# Fitting a nanobody to a loop among helices

How does a binder hold a surface where charged side chains sit right beside greasy ones? Our target, a putative redox-active protein of the C_GCAxxG_C_C family, offers such a mixture on a short loop and the helices around it. Covering hydrocarbon is generally favorable, but polar groups that lose their water need new partners.

All structures and binding effects here are computed rather than measured, so they may be mistaken.

The target sequence: MGNDVKQAQDYFRNGLYCSQAVLMTFCERYGLDKDTAFKISCGLNSGARCADICGAASGAILVIGLKHGGSKEICNAKTEEFLRSFKDKTSGILCRDILGCDISTEEGRDKAKREGLFGTVCVSAVAGAAKALDELGY

The starting nanobody: EVQLVESGGGLVQAGESLRLSCAASGSGTSPKSMGWYRQPPGKQREGVAAIFPEDFRKYAESVKGRFAISKANAKNTVYLQMNSLRPEDTAVYYCKVGVDFREYWGQGTQVTVSS

Computed backbone of the complex, before any changes:
């Protein structure tokens, strides 16, 4: 049951963005190949490049859309359910809130690198997203 | 410390093949991502091919169908098979390996493709 969490973390630790890591871990279960998943999730890193919604959460929302996107009502409900679980695990939803700095700026990126936040906080957010998806049946 | 040993570069004629290899050795940790970049004369370094966890492979559009990346996990070695070489493939080729947010680069090996 922790295999998906470990897989998402391995992707993120080893060259892929947090959004790519989460989506690519789950995408083939729902008919999306990894090459396409890699591409469509690329720009969602760093809170969609503006330190907004966490890229790991965005990747998970795409997974939810693959499974439930045929129904607006169901997809909305499942997305909200996921976000409650994610927030509980990470204590936030926005990249800048989770990290405590704005990595869309050079100063914020330098702070995150200097303090090792990608290898600690962001790894935990990737794990939290994958774990929330697992617990919710994805 | 991770040490990278690159080999396989050289001078070849257009249409021929080369195989580059890059062996990673050193402190205890096996690379989780491995790949190749190149720097053509007078141009910026560009990605050529990479392998990520779960054997996810990615290629530059310009080399798809001609180049193939592979690895031997037991040897911590990544290979680049370069077929149907063109003069435009002339570049210094660099091995890159990634371990847990850290990147290590080789010194580069020259590939020259003459017409």
């Amino acid at each position: 049951m922790g295999n998906d969490v470990k897989q998402a973390q391995d992707y993120f630790r080893n060259g892929l963005y947090c959004s790519q890591a989460v989506l690519m871990t789950f995408c083939e279960r729902y008919g999306l190949d990894k090459d396409t998943a890699f591409k469509i999730s690329c720009g969602l890193n760093s809170g969609a490049r503006c330190a907004d919604i966490c890229g790991a959460a965005s990747g998970a929302i795409l997974v939810i859309g693959l499974k439930h996107g045929g129904s607006k009502e169901i997809c909305n409900a499942k997305t909200e359910e996921f976000l409650r679980s994610f927030k509980d695990k990470t204590s936030g939803i926005l990249c800048r809130d989770i990290l405590g700095c704005d990595i869309s700026t050079e100063e914020g990126r330098d702070k995150a690198k200097r303090e090792g936040l990608f290898g600690t906080v962001c790894v935990s957010a990737v794990a939290g997203a994958a774990k929330a998806l697992d617990e919710l049946g994805y | 410390e991770v040490q990278l040993v690159e080999s396989g570069g050289g001078l070849v004629q257009a249409g021929e093949s080369l195989r580059l290899s890059c062996a990673a050795s050193g402190s205890g940790t096996s690379p989780k991502s491995m790949g190749w970049y190149r720097q053509p004369p007078g141009k910026q370094r560009e990605g050529v091919a990479a392998i990520f966890p779960e054997d996810f492979r990615k290629y530059a559009e310009s080399v798809k169908g001609r180049f193939a990346i592979s690895k031997a996990n037991a040897k911590n070695t990544v290979y680049l098979q370069m077929n149907s070489l063109r003069p435009e493939d002339t570049a210094v080729y660099y091995c890159k390996v990634g371990v847990d947010f850290r990147e290590y680069w080789g010194q580069g090996t020259q590939v020259t493709v003459s017409s």

Numbering runs sequentially along each chain, without an antibody scheme. CDR1, CDR2 and CDR3 are the nanobody's binding loops. Each variant is built from, and compared with, the best design so far, called the parent sequence.

## 1. D100G/F101L

In the binder's CDR3, Asp100 forms a salt bridge with target Arg13, while Phe101 rests against target Phe12, Arg13, Gly119 and Val123. Would D100G/F101L hurt predicted binding?

Result: Yes, it is predicted to hurt badly.

No reliable bound structure emerges. Losing a charge pair and an aromatic ring while loosening the backbone is plausibly too costly, though the effects cannot be separated. Neither change is kept.

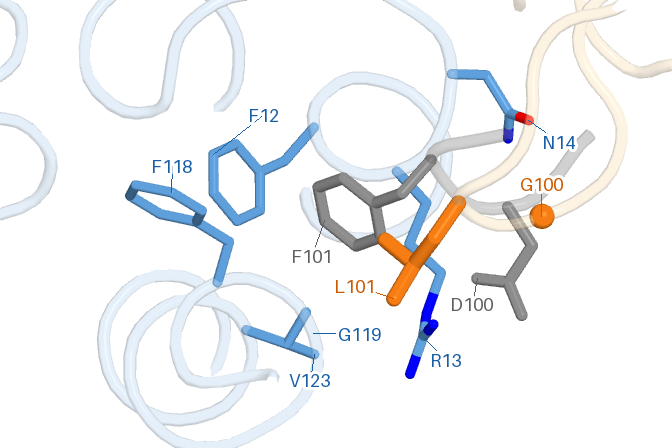
D100G/F101L laid onto the parent's pose, with old side chains gray, new ones orange, and target residues, including Phe12, Arg13 and Val123, blue. Throughout, dashed lines are the polar contacts of just the one model drawn; the text follows the consensus of the predictions, so the two can differ.

## 2. G98I/D100N

Binder Gly98 only grazes target Asn14, and binder Asp100 pairs with target Arg13. Is the G98I/D100N variant expected to bind worse?

Result: No, it is predicted to bind better.

Ile98 now lies against Asn14. Asn100 replaces the salt bridge with a hydrogen bond to Arg13 and keeps its backbone bond to Asn14. Isoleucine may fill space that glycine leaves empty, but either change could account for the gain. This variant becomes the parent sequence.

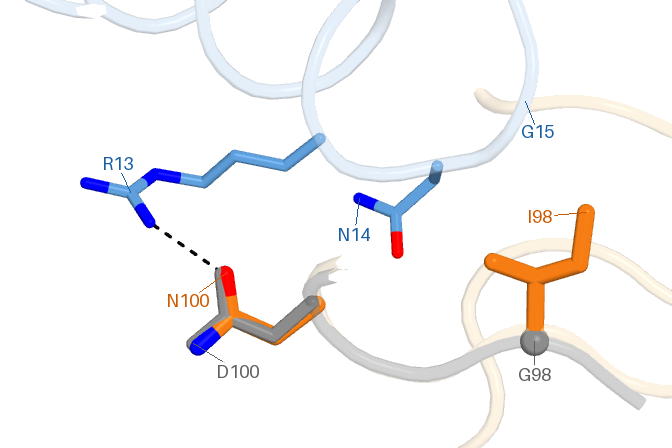
G98I/D100N beside target Arg13, Asn14 and Gly15.

## 3. F52L/N100S

The binder's Phe52, in CDR2, covers target Gly15 and Leu16, while its Asn100 hydrogen-bonds to target Arg13 and Asn14. Would F52L/N100S strengthen the modelled grip?

Result: No, the predicted grip weakens greatly.

Leu52 touches target Leu16 and Phe38 but leaves Gly15, and Ser100 makes neither hydrogen bond. Binder Ser33 also loses Asn14, although binder Glu54 gains bonds to target Tyr11 and Lys34. The smaller side chains seem to let the nanobody shift away from the target loop. The parent sequence stands.

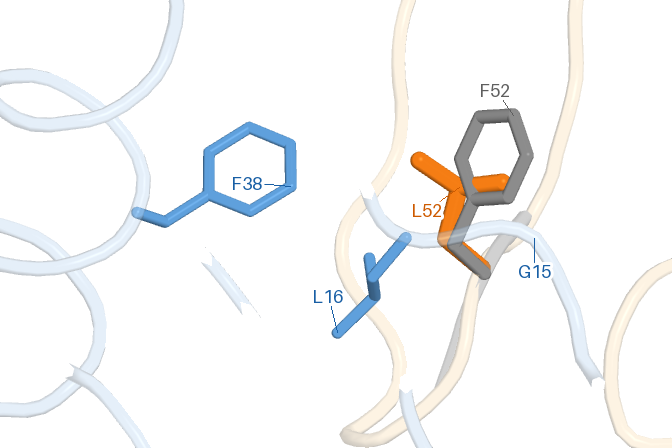
F52L near target Gly15, Leu16 and Phe38, with the old binder laid onto the new pose.

## 4. P53L

Binder Pro53 nestles against target Asp10, Tyr11 and Asn14. Is the nanobody a worse predicted binder after P53L?

Result: Yes, it is expected to bind worse.

Leu53 touches the same residues, but its neighbors rearrange. Binder Glu54 loses target Gln7 and Tyr11, while binder Asp55 bonds to both and to target Lys34. Proline's rigid ring may hold CDR2 in a shape worth more than those new bonds. Pro53 stays.

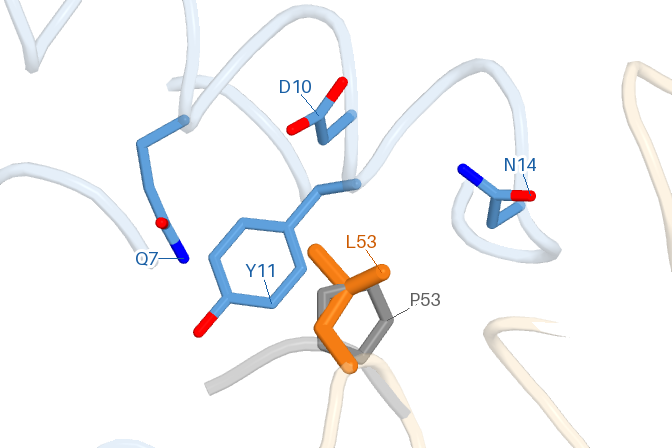
P53L among target Gln7, Asp10, Tyr11 and Asn14.

## 5. S33P/F56G

In CDR1, binder Ser33 hydrogen-bonds to the backbone of target Asn14. In CDR2, Phe56 contacts target Met24, Lys34, Asp35 and Phe38. Is S33P/F56G worth making?

Result: Probably not; binding is predicted to fall steeply.

The variant cannot be placed on the target with confidence. Proline lacks serine's hydroxyl and glycine removes an entire ring, so either could be responsible. Both are dropped.

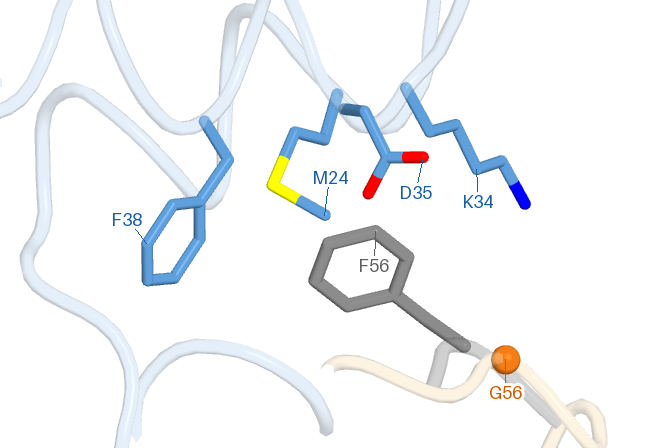
F56G laid onto the parent's pose, beside target Met24, Lys34, Asp35 and Phe38.

## 6. F52K/R57L

Binder Phe52 lies over target Gly15 and Leu16, whereas binder Arg57 has no consistent partner on the target. True or false: F52K/R57L would outperform the parent sequence in predicted binding.

Result: False, it is predicted to underperform by a wide margin.

There is no trustworthy bound arrangement to inspect. Putting a charged lysine against a nonpolar patch is the likelier problem, though an indirect effect of R57L is possible. Neither is carried forward.

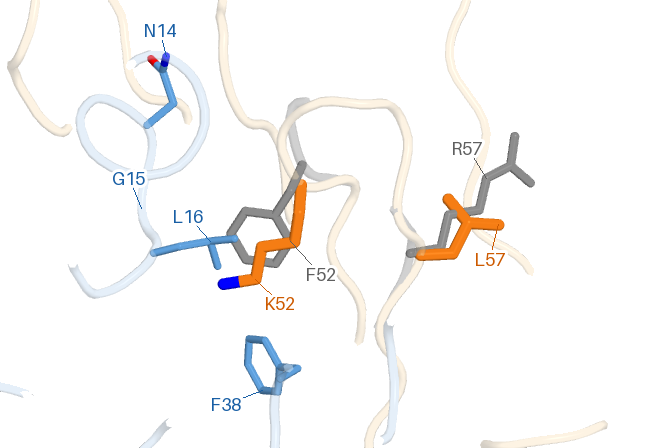
F52K/R57L laid onto the parent's pose, near target Asn14, Gly15, Leu16 and Phe38.

## 7. N100L/F101I

Binder Asn100 bonds to target Arg13 and Asn14, and its neighbor Phe101 spans target Phe12, Arg13, Gly119 and Val123. Would N100L/F101I hurt how the nanobody is expected to stick?

Result: Yes, it is predicted to hurt.

Leu100 loses the hydrogen bonds. Ile101 keeps Phe12 and Arg13, including a backbone bond to the latter, but no longer reaches Gly119 or Val123. Lost polarity and shorter reach may both contribute. The parent sequence is unchanged.

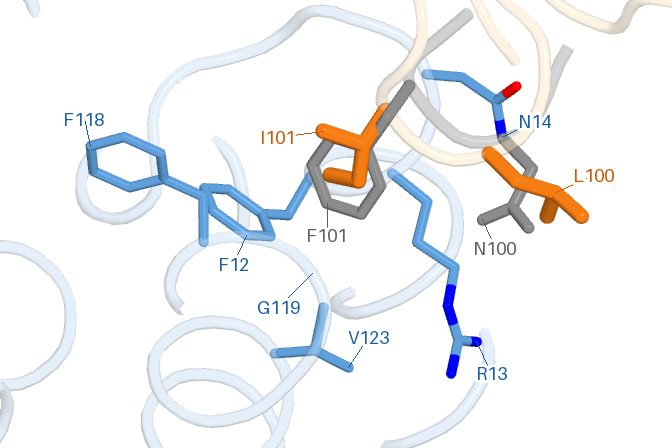
N100L/F101I with target Phe12, Arg13, Asn14, Gly119 and Val123.

## 8. F52I/F56Y

The binder's Phe52 meets target Gly15 and Leu16, and its Phe56 meets target Met24, Lys34, Asp35 and Phe38. Is the F52I/F56Y variant predicted to bind worse?

Result: Yes, the prediction is far worse.

Tyr56 gains a hydrogen bond to Asp35 but gives up Phe38, while Ile52 trades Gly15 for Phe38. Binder Glu54 loses target Tyr11, and binder Asn100 loses its backbone bond to target Asn14. Even conservative changes can apparently disturb the fit across an interface. Both phenylalanines stay.

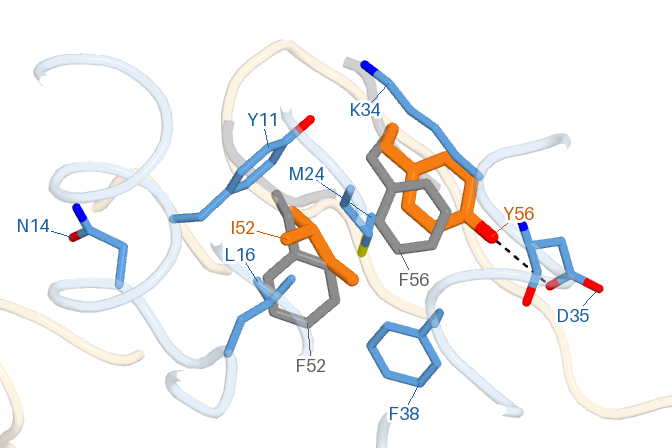
F52I/F56Y with target residues including Leu16, Met24, Asp35 and Phe38.

## 9. K32R/I98L

Binder Lys32 and Ile98 both touch target Asn14, and Lys32 sits near another positive charge, target Lys6. Would K32R/I98L strengthen the computed grip?

Result: No, it is predicted to weaken it.

Arg32 gains a salt bridge to target Asp10, but Leu98 only skims target Arg13, Asn14 and Gly15. Isoleucine branches closer to the backbone and may fit this loop better, although the arginine could share the blame. Neither change is kept.

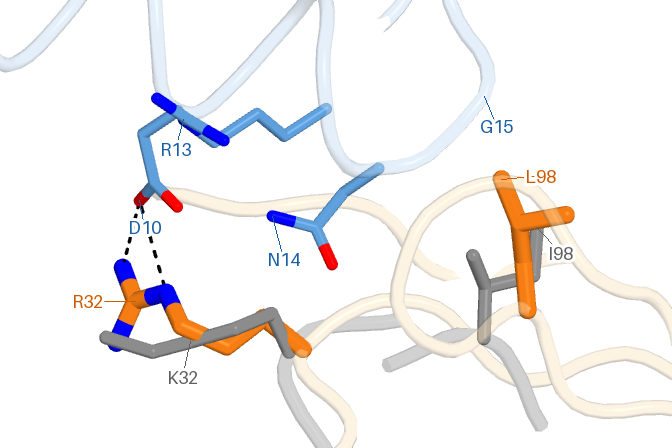
K32R/I98L near target Asp10, Arg13, Asn14 and Gly15.

## 10. K32M/K58R

Binder Lys32 contacts target Asn14, close to target Lys6. Binder Lys58 forms a salt bridge with target Asp35 and leans on target Phe38, near the like charge of target Lys39. Is the nanobody expected to be a worse binder after K32M/K58R?

Result: No, it is predicted to bind better.

Met32 only brushes Asn14, and Arg58 keeps both Asp35 and Phe38. Elsewhere, binder Pro31 reaches target Asp10, binder Ile98 reaches target Gly15, and binder Asn100 adds a backbone bond to target Arg13. Binder Ser33 sits less snugly on Asn14 but retains its hydrogen bond.

Both like-charge encounters disappear, so reduced repulsion is a plausible reason, though neither change is tested alone. This variant becomes the parent sequence.

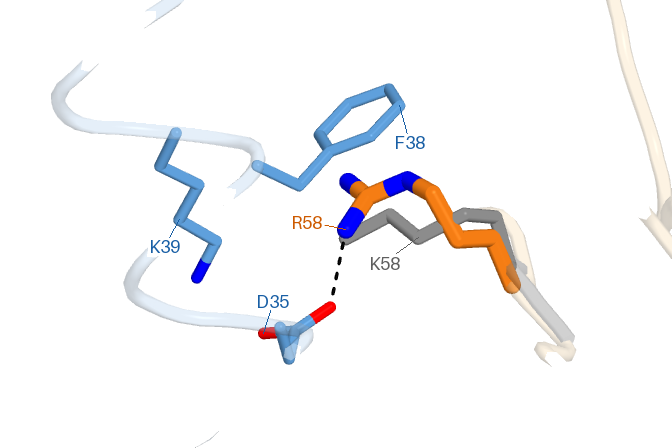
K58R beside target Asp35, Phe38 and Lys39.

## 11. N100W

Binder Asn100 hydrogen-bonds to target Arg13 through its side chain, and to target Arg13 and Asn14 through its backbone. Is N100W worth a try?

Result: Probably not; a drop in binding is predicted.

Trp100 preserves the backbone bonds and rests against Arg13, but the side-chain hydrogen bond is gone. That suggests a compact polar partner suits this arginine better than a bulky ring does. Asn100 stays.

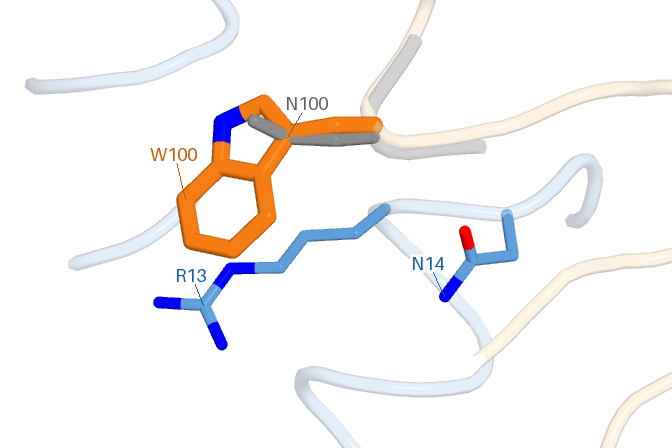
N100W beside target Arg13 and Asn14.

## 12. N100R/F101M

Binder Asn100 holds target Arg13 and Asn14, while binder Phe101 now contacts target Phe12, Arg13, Phe118, Gly119 and Val123. True or false: N100R/F101M would beat the parent sequence in modelled binding.

Result: False, it is predicted to fall far short.

Arg100 makes only glancing contact, perhaps because Arg13 repels it. Met101 retains Phe12, Arg13 and Phe118 but misses Gly119 and Val123, suggesting that a flexible chain is a poor stand-in for the ring. Both changes are dropped.

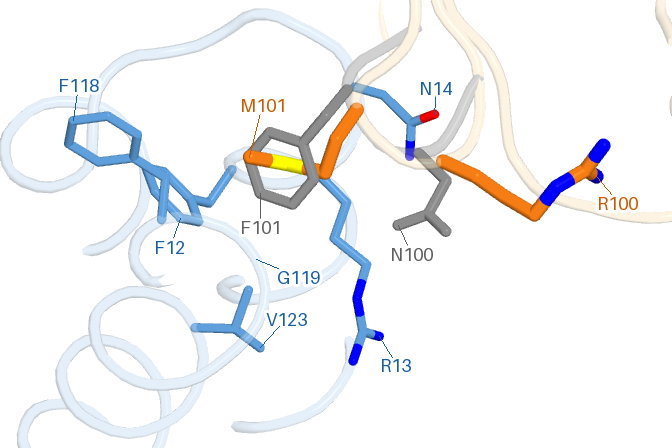
N100R/F101M with target Phe12, Arg13, Asn14, Phe118, Gly119 and Val123.

## 13. E54Y

Binder Glu54, in CDR2, lies against target Gln7 and Tyr11. Would E54Y hurt predicted binding?

Result: No, it is actually expected to help.

Tyr54 keeps both contacts and also touches target Asp10, forming a hydrogen bond with it. Tyrosine probably suits this helix because it offers a broad ring and can donate a hydrogen bond to an aspartate that glutamate would tend to repel. E54Y joins the parent sequence.

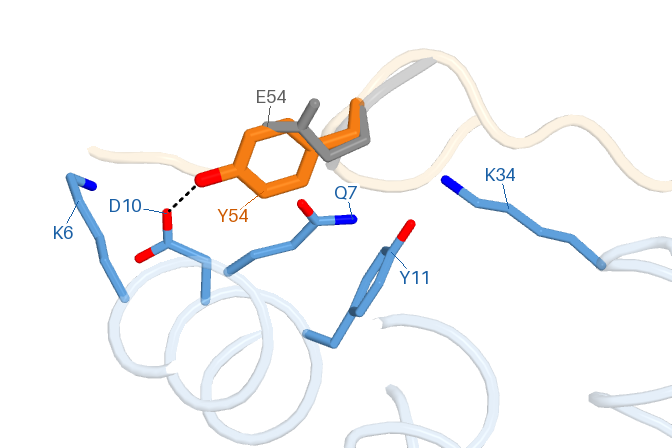
E54Y with target residues including Gln7, Asp10 and Tyr11.

## 14. Y54G

Binder Tyr54 covers target Gln7, Asp10 and Tyr11 and hydrogen-bonds to Asp10. Is the Y54G variant expected to bind worse?

Result: Yes, it is predicted to bind worse.

Gly54 scarcely reaches target Gln7 and Lys34, and binder Pro53 loses Tyr11. This supports the idea that tyrosine contributes through its own contacts, beyond simply removing glutamate's charge. Tyr54 stays.

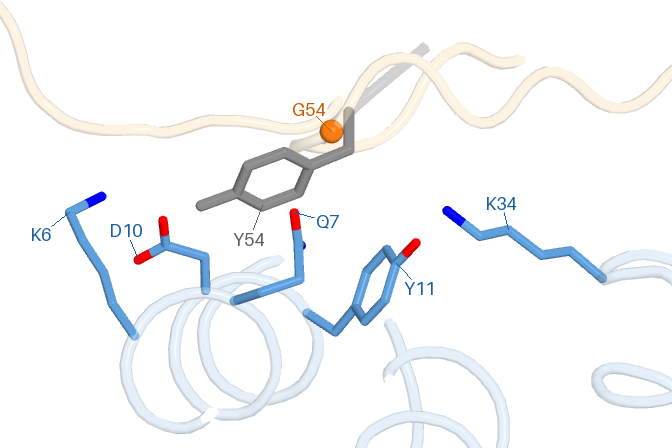
Y54G near target Gln7, Asp10, Tyr11 and Lys34.

## 15. P31L/S33H

In CDR1, binder Pro31 touches target Asp10, and binder Ser33 bonds to the backbone of target Asn14. Would P31L/S33H tighten the modelled grip?

Result: No, the grip is predicted to loosen.

Leu31 has no lasting target contact, and His33 loses the hydrogen bond, although binder Phe52 picks up target Phe38. The larger side chains may fit poorly here, but their separate effects are unknown. Neither is kept.

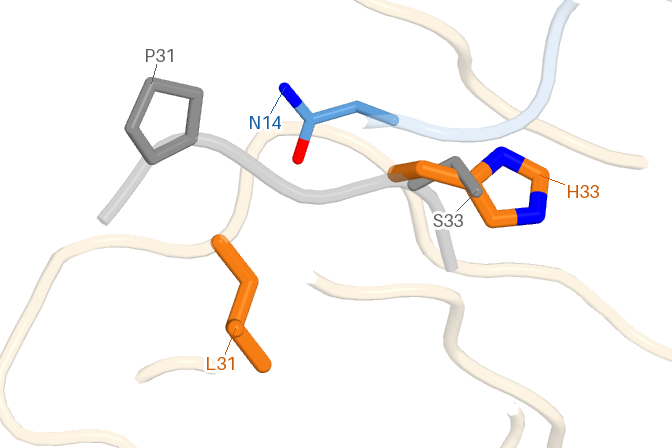
P31L/S33H near target Asn14, with the old binder laid onto the new pose.

## What this target wants

The best design overall carries K32M/E54Y/K58R/G98I/D100N, from variants 2, 10 and 13. It is predicted to bind far better than the starting nanobody, and its interface is modelled with confidence.

Its sequence: EVQLVESGGGLVQAGESLRLSCAASGSGTSPMSMGWYRQPPGKQREGVAAIFPYDFRRYAESVKGRFAISKANAKNTVYLQMNSLRPEDTAVYYCKVIVNFREYWGQGTQVTVSS

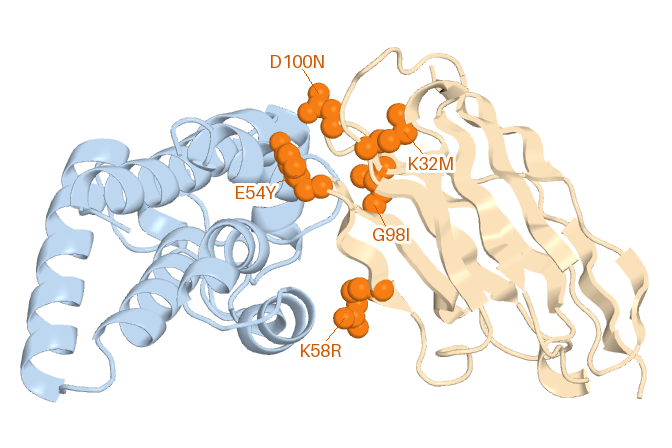
The whole final complex, with the target pale blue, the binder pale orange and side chains that differ from the start as orange spheres.

The predictions favor aromatic rings surrounding a hydrogen-bonded center. Binder Phe52 covers target Gly15 and Leu16, binder Phe56 sits by target Met24 and Phe38, and binder Phe101 reaches from target Phe12 to Val123. These phenylalanines are only ever changed alongside another residue, so their individual importance is inferred. The evidence is more direct for binder Tyr54, which pairs with target Asp10.

At the center, target Arg13 and Asn14 appear best served by small polar side chains, the binder's Asn100 and Ser33, with its branched Ile98 alongside and Pro53 shaping CDR2. Toward the edges, the predictions favor the combination of neutral methionine at binder position 32 and arginine at 58, facing target Asp35.

They argue against replacing the rings with smaller or charged side chains, putting bulk at binder positions 33 or 100, and leaving like charges close together. Above all, a new hydrogen bond or salt bridge is not predicted to pay when the same variant loosens the existing fit against the target.